The surface that the binder covers is a stretch of helices and loops, rich in basic and aromatic side chains, on the very short patch repair endonuclease of the Parcubacteria group (possibly one domain of it). The binder is a three-helix miniprotein of 89 residues. Every structure and outcome here is a computed prediction, not a laboratory measurement.

Target sequence: MVDRINIKQRSRNMAAIHSSGNVTTELNLVRFFRKEGISHWRRHQKIFNVRPDFIFPKQRVVIFVHGCFWHGCKLHRSIPKTNVKFWREKINGNKKRDIAVLRKIKHFGWKPLIVWEHGIKKYPEDVIKKIKKALN

Starting binder: MTDAELEARDNGTTLEQVRASNRYSAAKSKVKRAEFRAMQSAFRQARALIRAGSPGAKRALKRLNRRFPRVSRELDRQKAEVDEAHDNN

Each variant is compared with the parent sequence, the best design up to that point. All substitutions are in the binder.

## Positions 22, 24 and 36

Three substitutions enter helix 2: N to A at position 22, Y to F at 24 and F to E at 36. Binder N22 hydrogen-bonds to target R43, Y24 lies against target H44 and R51, and F36 against target M14 and H18. Predicted engagement falls sharply, and the variant has no reliable placement on the target. Removing a hydrogen bond and putting charge at a hydrophobic contact could both contribute.

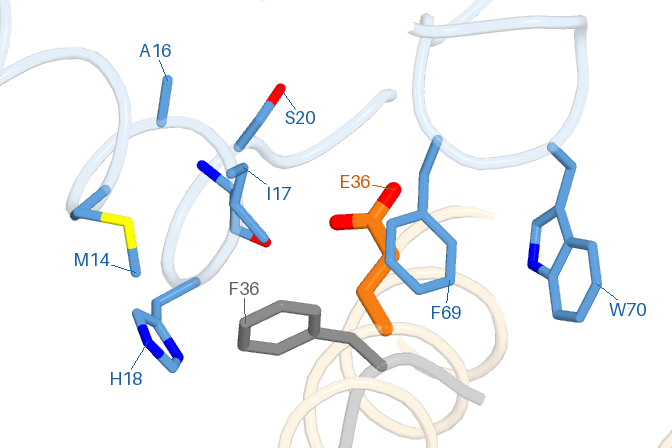
F to E at position 36 near target M14, H18, F69 and W70, with the old side chain gray, the new one orange and target residues blue. Throughout, dashed lines are the polar contacts of just the one model drawn; the text goes by what most predictions agree on, which may be fewer bonds.

## Positions 6 and 37

This variant has L to V at position 6, which rests on target R34 from helix 1, and R to K at 37, which has no lasting contact. Modelled complex formation seems unaffected, and the parent stays. Valine still reaches target R34, so a smaller hydrophobic group apparently suffices.

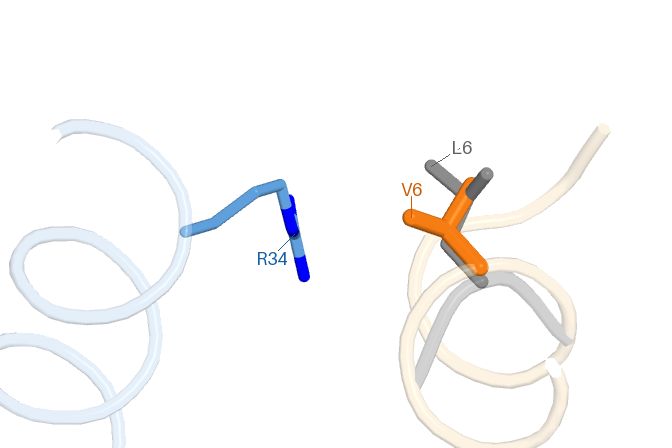
L to V at position 6, with target R34.

## Position 11

The substitution is N to Y at position 11 in helix 1, where asparagine hydrogen-bonds to the backbone of target H40 and W41 and packs against W41. Predicted binding comes out far weaker, with no dependable pose. A bulky ring probably cannot fit where the small amide meets the target's main chain.

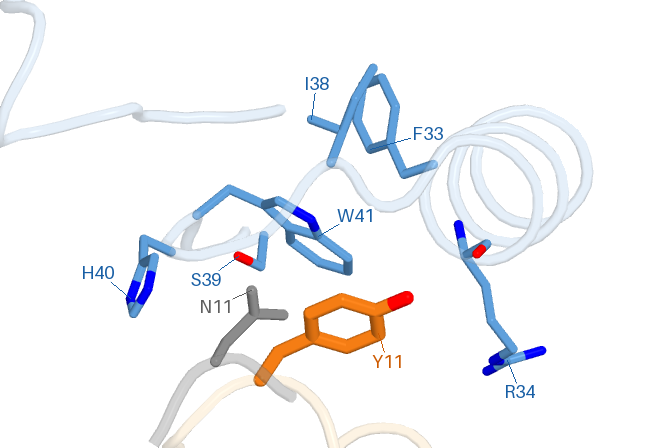
N to Y at position 11, with target R34, S39, H40 and W41.

## Positions 21 and 61

S to H at position 21 accompanies L to S at 61. Binder S21, in helix 2, sits against target R43 and H44 and hydrogen-bonds to H44, while L61, in helix 3, grazes target N83. The pair is a heavy loss for predicted binding and yields no settled complex. Histidine may crowd the site, although losing the leucine could also destabilize the binder.

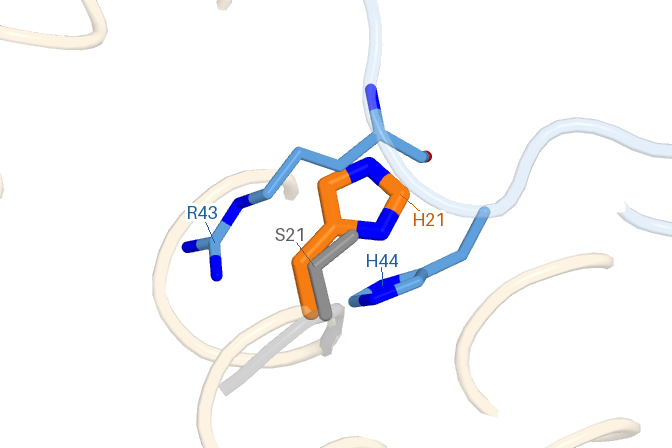
S to H at position 21, with target R43 and H44.

## Positions 6, 26 and 58

The substitutions are L to Q at position 6, A to P at 26 and K to R at 58. Only binder L6 has a steady contact, with target R34. Predicted engagement is greatly reduced, and no trustworthy pose emerges. Proline within helix 2 is a plausible cause, since it breaks helical hydrogen bonding, but its effect is not isolated.

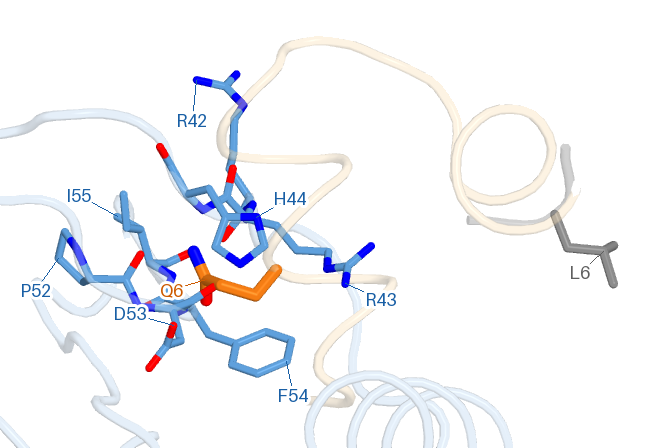
L to Q at position 6, overlaid on the earlier pose, with target R42, R43, H44 and D53.

## Positions 13 and 43

T to I at position 13 is paired with F to Q at 43. Binder T13, in a loop, brushes target R42, and F43, in helix 2, rests on target T82. The pair seems to favor the modelled complex, and the variant becomes the parent.

Binder I13 now packs against target R42. Binder Q43 hydrogen-bonds to the backbone of target T82 and to W87, and also lies against W87. An amide can use polar groups that a phenyl ring cannot, though either substitution may supply the gain.

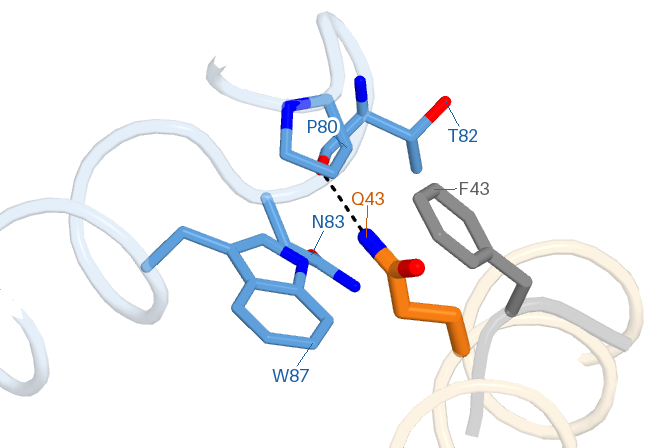
F to Q at position 43, with the old binder overlaid on the new pose beside target P80, T82, N83 and W87.

## Positions 24 and 43

Next come Y to H at position 24, which contacts target H44 and R51, and Q to L at 43, which hydrogen-bonds to target T82 and W87. Predicted binding comes out weaker than for the parent. Binder H24 keeps target H44 but loses R51, and L43 packs against target N83 and F86 without hydrogen bonds. A new bond from binder Q40 to target W87 apparently does not compensate.

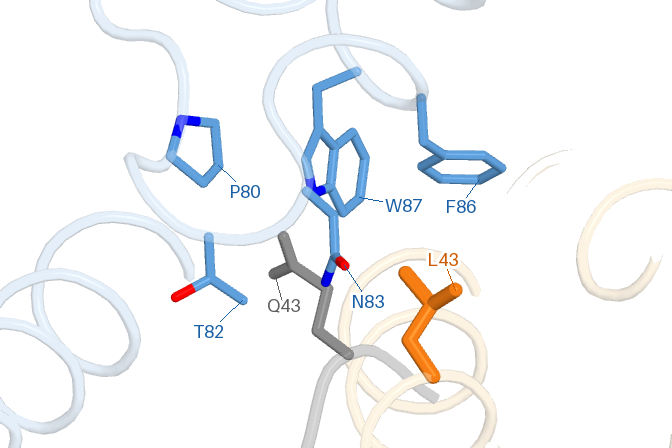
Q to L at position 43, with target T82, N83, F86 and W87.

## Positions 75 and 81

L to Q at position 75 and E to R at 81 alter helix 3 residues with no steady target contact. The pair counts as neutral for predicted binding and is not kept. Neither new side chain engages the target, and the loss of a salt bridge between binder D10 and target R34 has no evident cost.

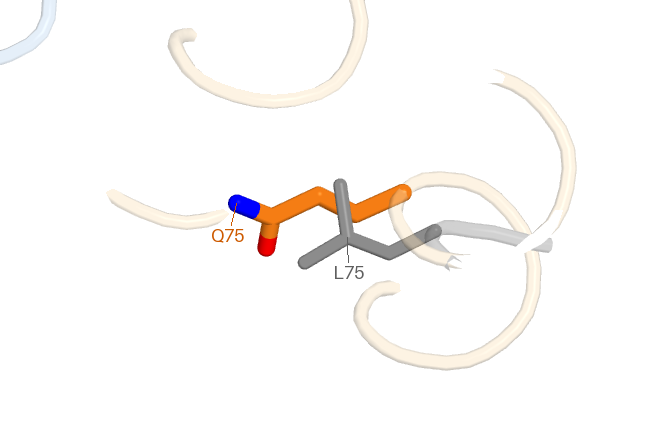
L to Q at position 75, with no target residue close enough to show.

## Positions 61 and 64

Helix 3 receives L to Q at position 61, now without steady contact, and L to F at 64, which packs against target F86. Predicted engagement is comparable to the parent's, so the parent stands. Neither new residue holds a contact, suggesting that the leucine's packing on target F86 is dispensable.

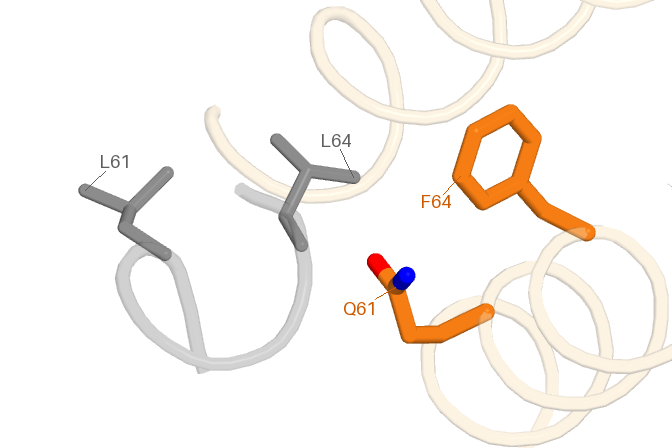
L to Q at position 61 and L to F at 64, with the old binder overlaid on the new pose and no target residue nearby.

## Positions 57, 69 and 75

This variant combines A to S at position 57, P to G at 69 and L to Q at 75, all helix 3 sites without lasting target contact. Together they seem to favor complex formation in the model, and all are carried forward.

The new residues make no steady contacts either. However, binder S72 gains a hydrogen bond and D76 a salt bridge to target K90, and binder I50 meets target T82, while binder N11 and S21 lose some hydrogen bonds. Removing proline may let helix 3 settle differently, but no variant tests that alone.

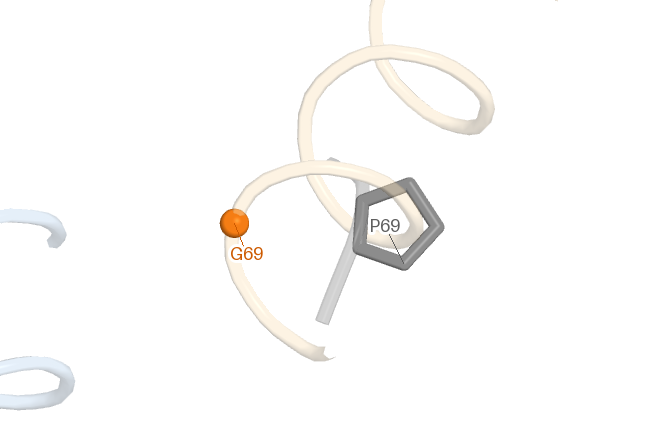
P to G at position 69, with the old binder overlaid on the new pose and no target residue within range.

## Positions 3 and 35

D to E at position 3 accompanies E to R at 35. Binder D3 forms a salt bridge with target R34, while E35 pairs with target K90 and lies against W70. Predicted binding comes out about equal, and neither is retained. Both salt bridges disappear, but binder R35 still packs against target W70. New ion pairs, from binder K28 to target D53 and binder K32 to target E117, may offset the losses.

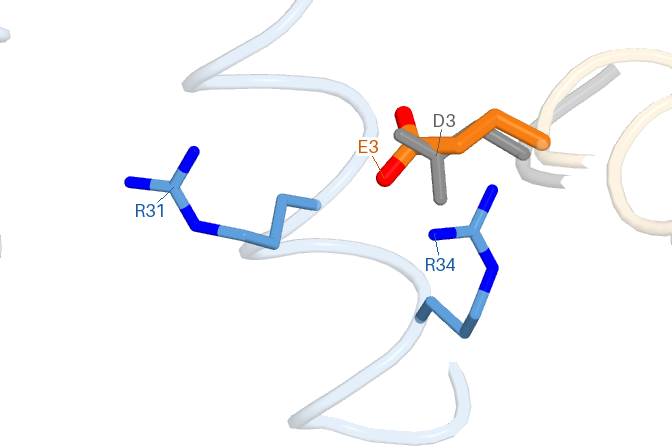
D to E at position 3, with target R31 and R34.

## Positions 36 and 42

The substitutions are F to Y at position 36, which contacts target M14, A15, H18, F69 and W70, and A to Y at 42, which has no steady partner. They amount to a draw for predicted binding, leaving the parent in place. Binder Y36 keeps target M14, H18 and F69, and Y42 reaches target W87. The site at 36 apparently accepts either ring.

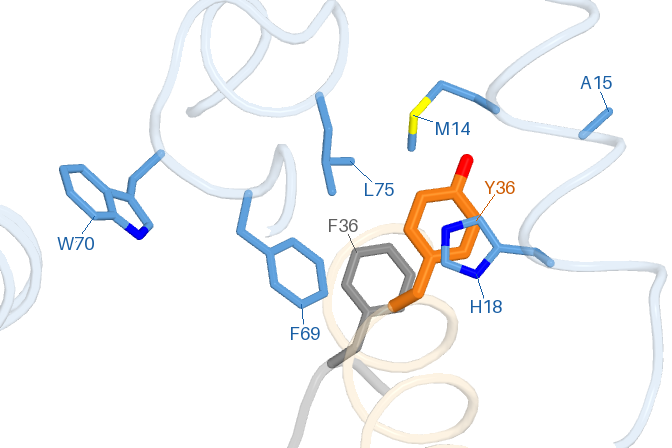
F to Y at position 36, with target M14, H18, F69 and W70.

## Position 42

A to S at position 42 changes a helix 2 residue that stays clear of the target. Predicted engagement improves, and this variant becomes the parent. Serine makes no steady contact, so local packing does not explain the gain. Elsewhere, binder S21 regains hydrogen bonds to target H44 and the R43 backbone, and binder S29 meets target V23, hinting at an indirect adjustment.

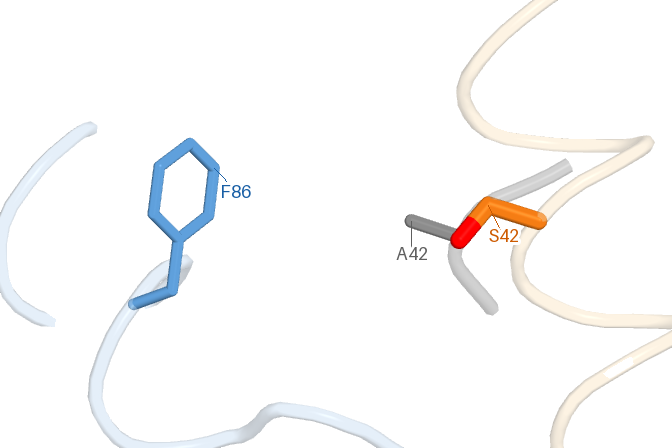
A to S at position 42, with target F86.

## Positions 13, 43 and 69

Three residues revert: I to T at position 13, Q to F at 43 and G to P at 69. Binder I13 rests on target R42, Q43 lies against target P80 and hydrogen-bonds to T82 and the K81 backbone, and G69 grazes target F86. The reversions seem strongly to disfavor the modelled complex.

The binder shifts. Its T13 still touches target R42, but F43 moves to target N83, F86 and W87, and P69 has no steady contact. The lost glutamine bonds are a likely factor, although the proline may share responsibility.

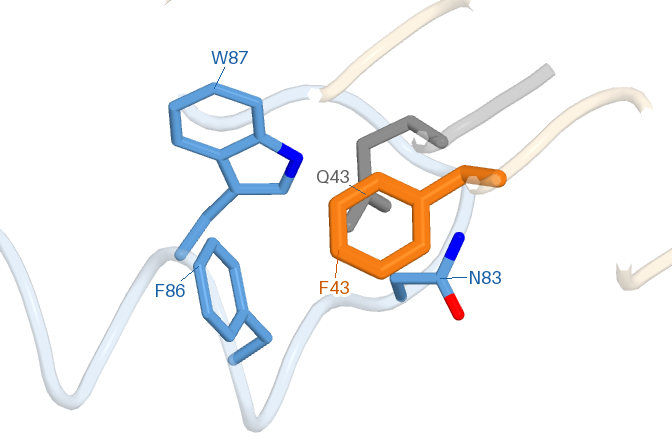
Q to F at position 43, with the old binder overlaid on the new pose beside target N83, F86 and W87.

## Position 68

F to L at position 68 replaces a helix 3 ring that packs against target F86 and W87. Predicted binding comes out weaker. Leucine touches the same residues, but probably fits their aromatic faces less well. Binder Q43 also loses its bond to the target K81 backbone, and binder D10 its salt bridge with target R34.

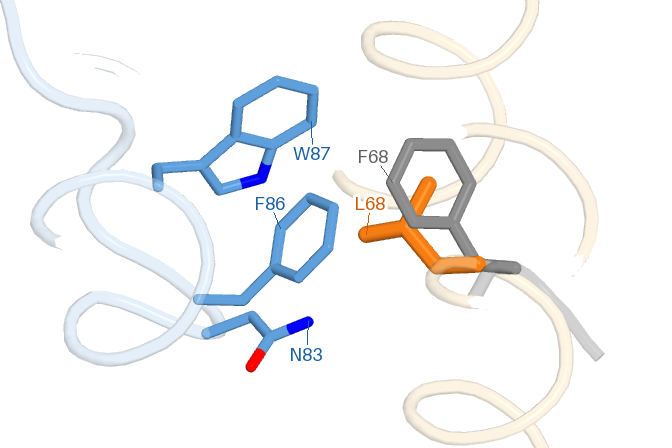
F to L at position 68, with target N83, F86 and W87.

## Positions 11, 18 and 21

This variant has N to D at position 11, V to D at 18 and S to N at 21. Binder N11 hydrogen-bonds to the backbone of target H40 and W41, V18 brushes target R43, and S21 bonds to target R43 and H44. The combination is a loss for predicted binding.

The pose moves, and binder D18 pairs with target R34, which binder D3 and L6 release. Binder D11 keeps only a main-chain bond to target R42, perhaps because aspartate lacks asparagine's side-chain donor. Binder N21 packs without serine's hydrogen bonds, which may also matter.

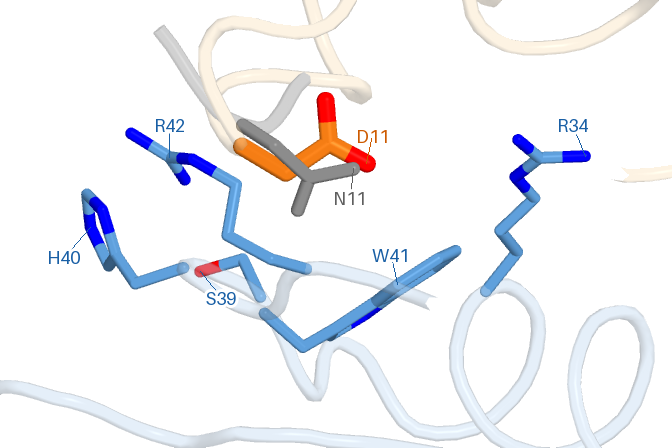
N to D at position 11, with target R34, H40, W41 and R42.

## Position 86

H to F at position 86 alters a helix 3 residue that lies against target H44 and R51 and hydrogen-bonds to the H44 backbone. Predicted engagement is much the same, and the parent is kept. Phenylalanine preserves the packing without the bond, so the ring probably matters more than its polarity.

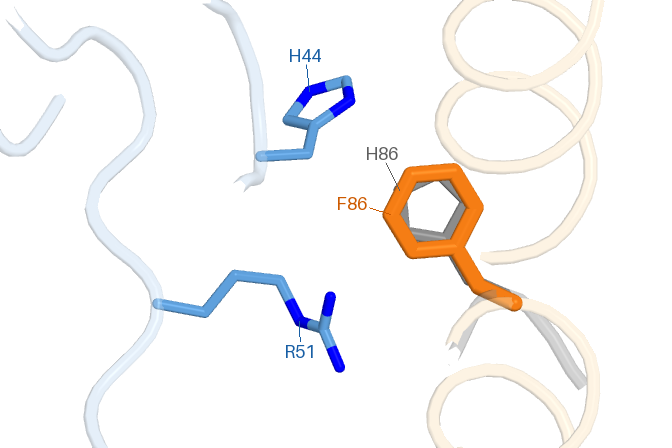
H to F at position 86, with target H44 and R51.

## Position 35

E to F at position 35 replaces a helix 2 residue resting on target W70. Modelled complex formation seems unchanged, and the substitution is not adopted. Phenylalanine reaches both target W70 and W87, but binder F36 loses target F69, so the added packing may merely replace other contacts.

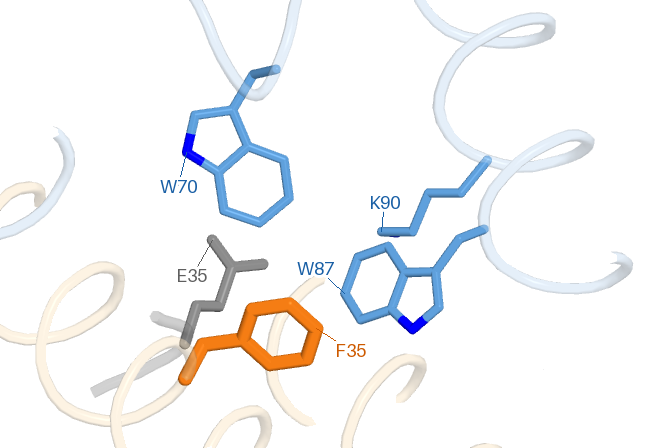
E to F at position 35, with target W70, W87 and K90.

## The resulting design

The best design is the variant that introduces S42, and it also carries I13, Q43, S57, G69 and Q75. Its interface is confidently modelled, and its predicted binding is far better than that of the starting binder.

Final binder: MTDAELEARDNGITLEQVRASNRYSAAKSKVKRAEFRAMQSSQRQARALIRAGSPGSKRALKRLNRRFGRVSREQDRQKAEVDEAHDNN

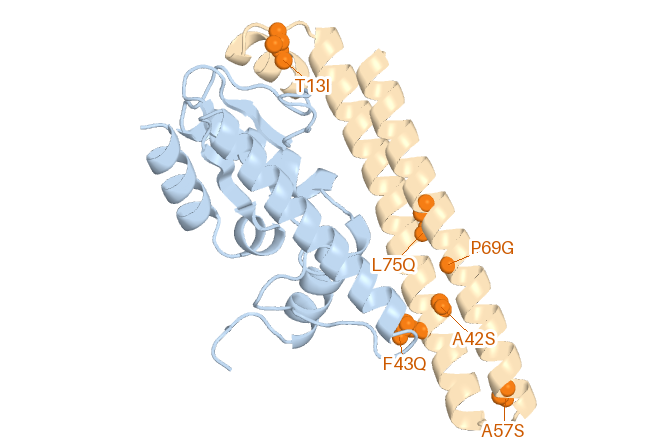
The final complex, with the target pale blue, the binder pale orange and side chains that differ from the start as orange spheres.

At the target's H40 to H44 loop, the predictions favor compact hydrogen-bonding side chains: asparagine at binder position 11 and, on less direct evidence, serine at 21. Binder I13 packs against target R42. At target K81 and T82 they favor glutamine at binder position 43, since variants carrying leucine or phenylalanine there fare worse, though always alongside other substitutions.

Aromatic rings suit binder position 68, against target F86 and W87, and position 36, against target H18 and F69. Rings at binder positions 24 and 86 cover target H44 and R51. Acidic residues complement the basic surface: binder D3 and D10 meet target R34, E7 meets R43, D76 meets K90, and D83 and D87 meet R51. Some salt bridges can be lost without penalty, and binder position 35 accepts acidic, basic or aromatic residues.

Away from direct contact, the predictions favor serine at binder position 42, and S57, G69 and Q75 as a group. They argue against bulk at 11 and leucine at 68 and, more tentatively, against larger residues at 21, negative charge at 11 or 36, and proline inside the binding helices.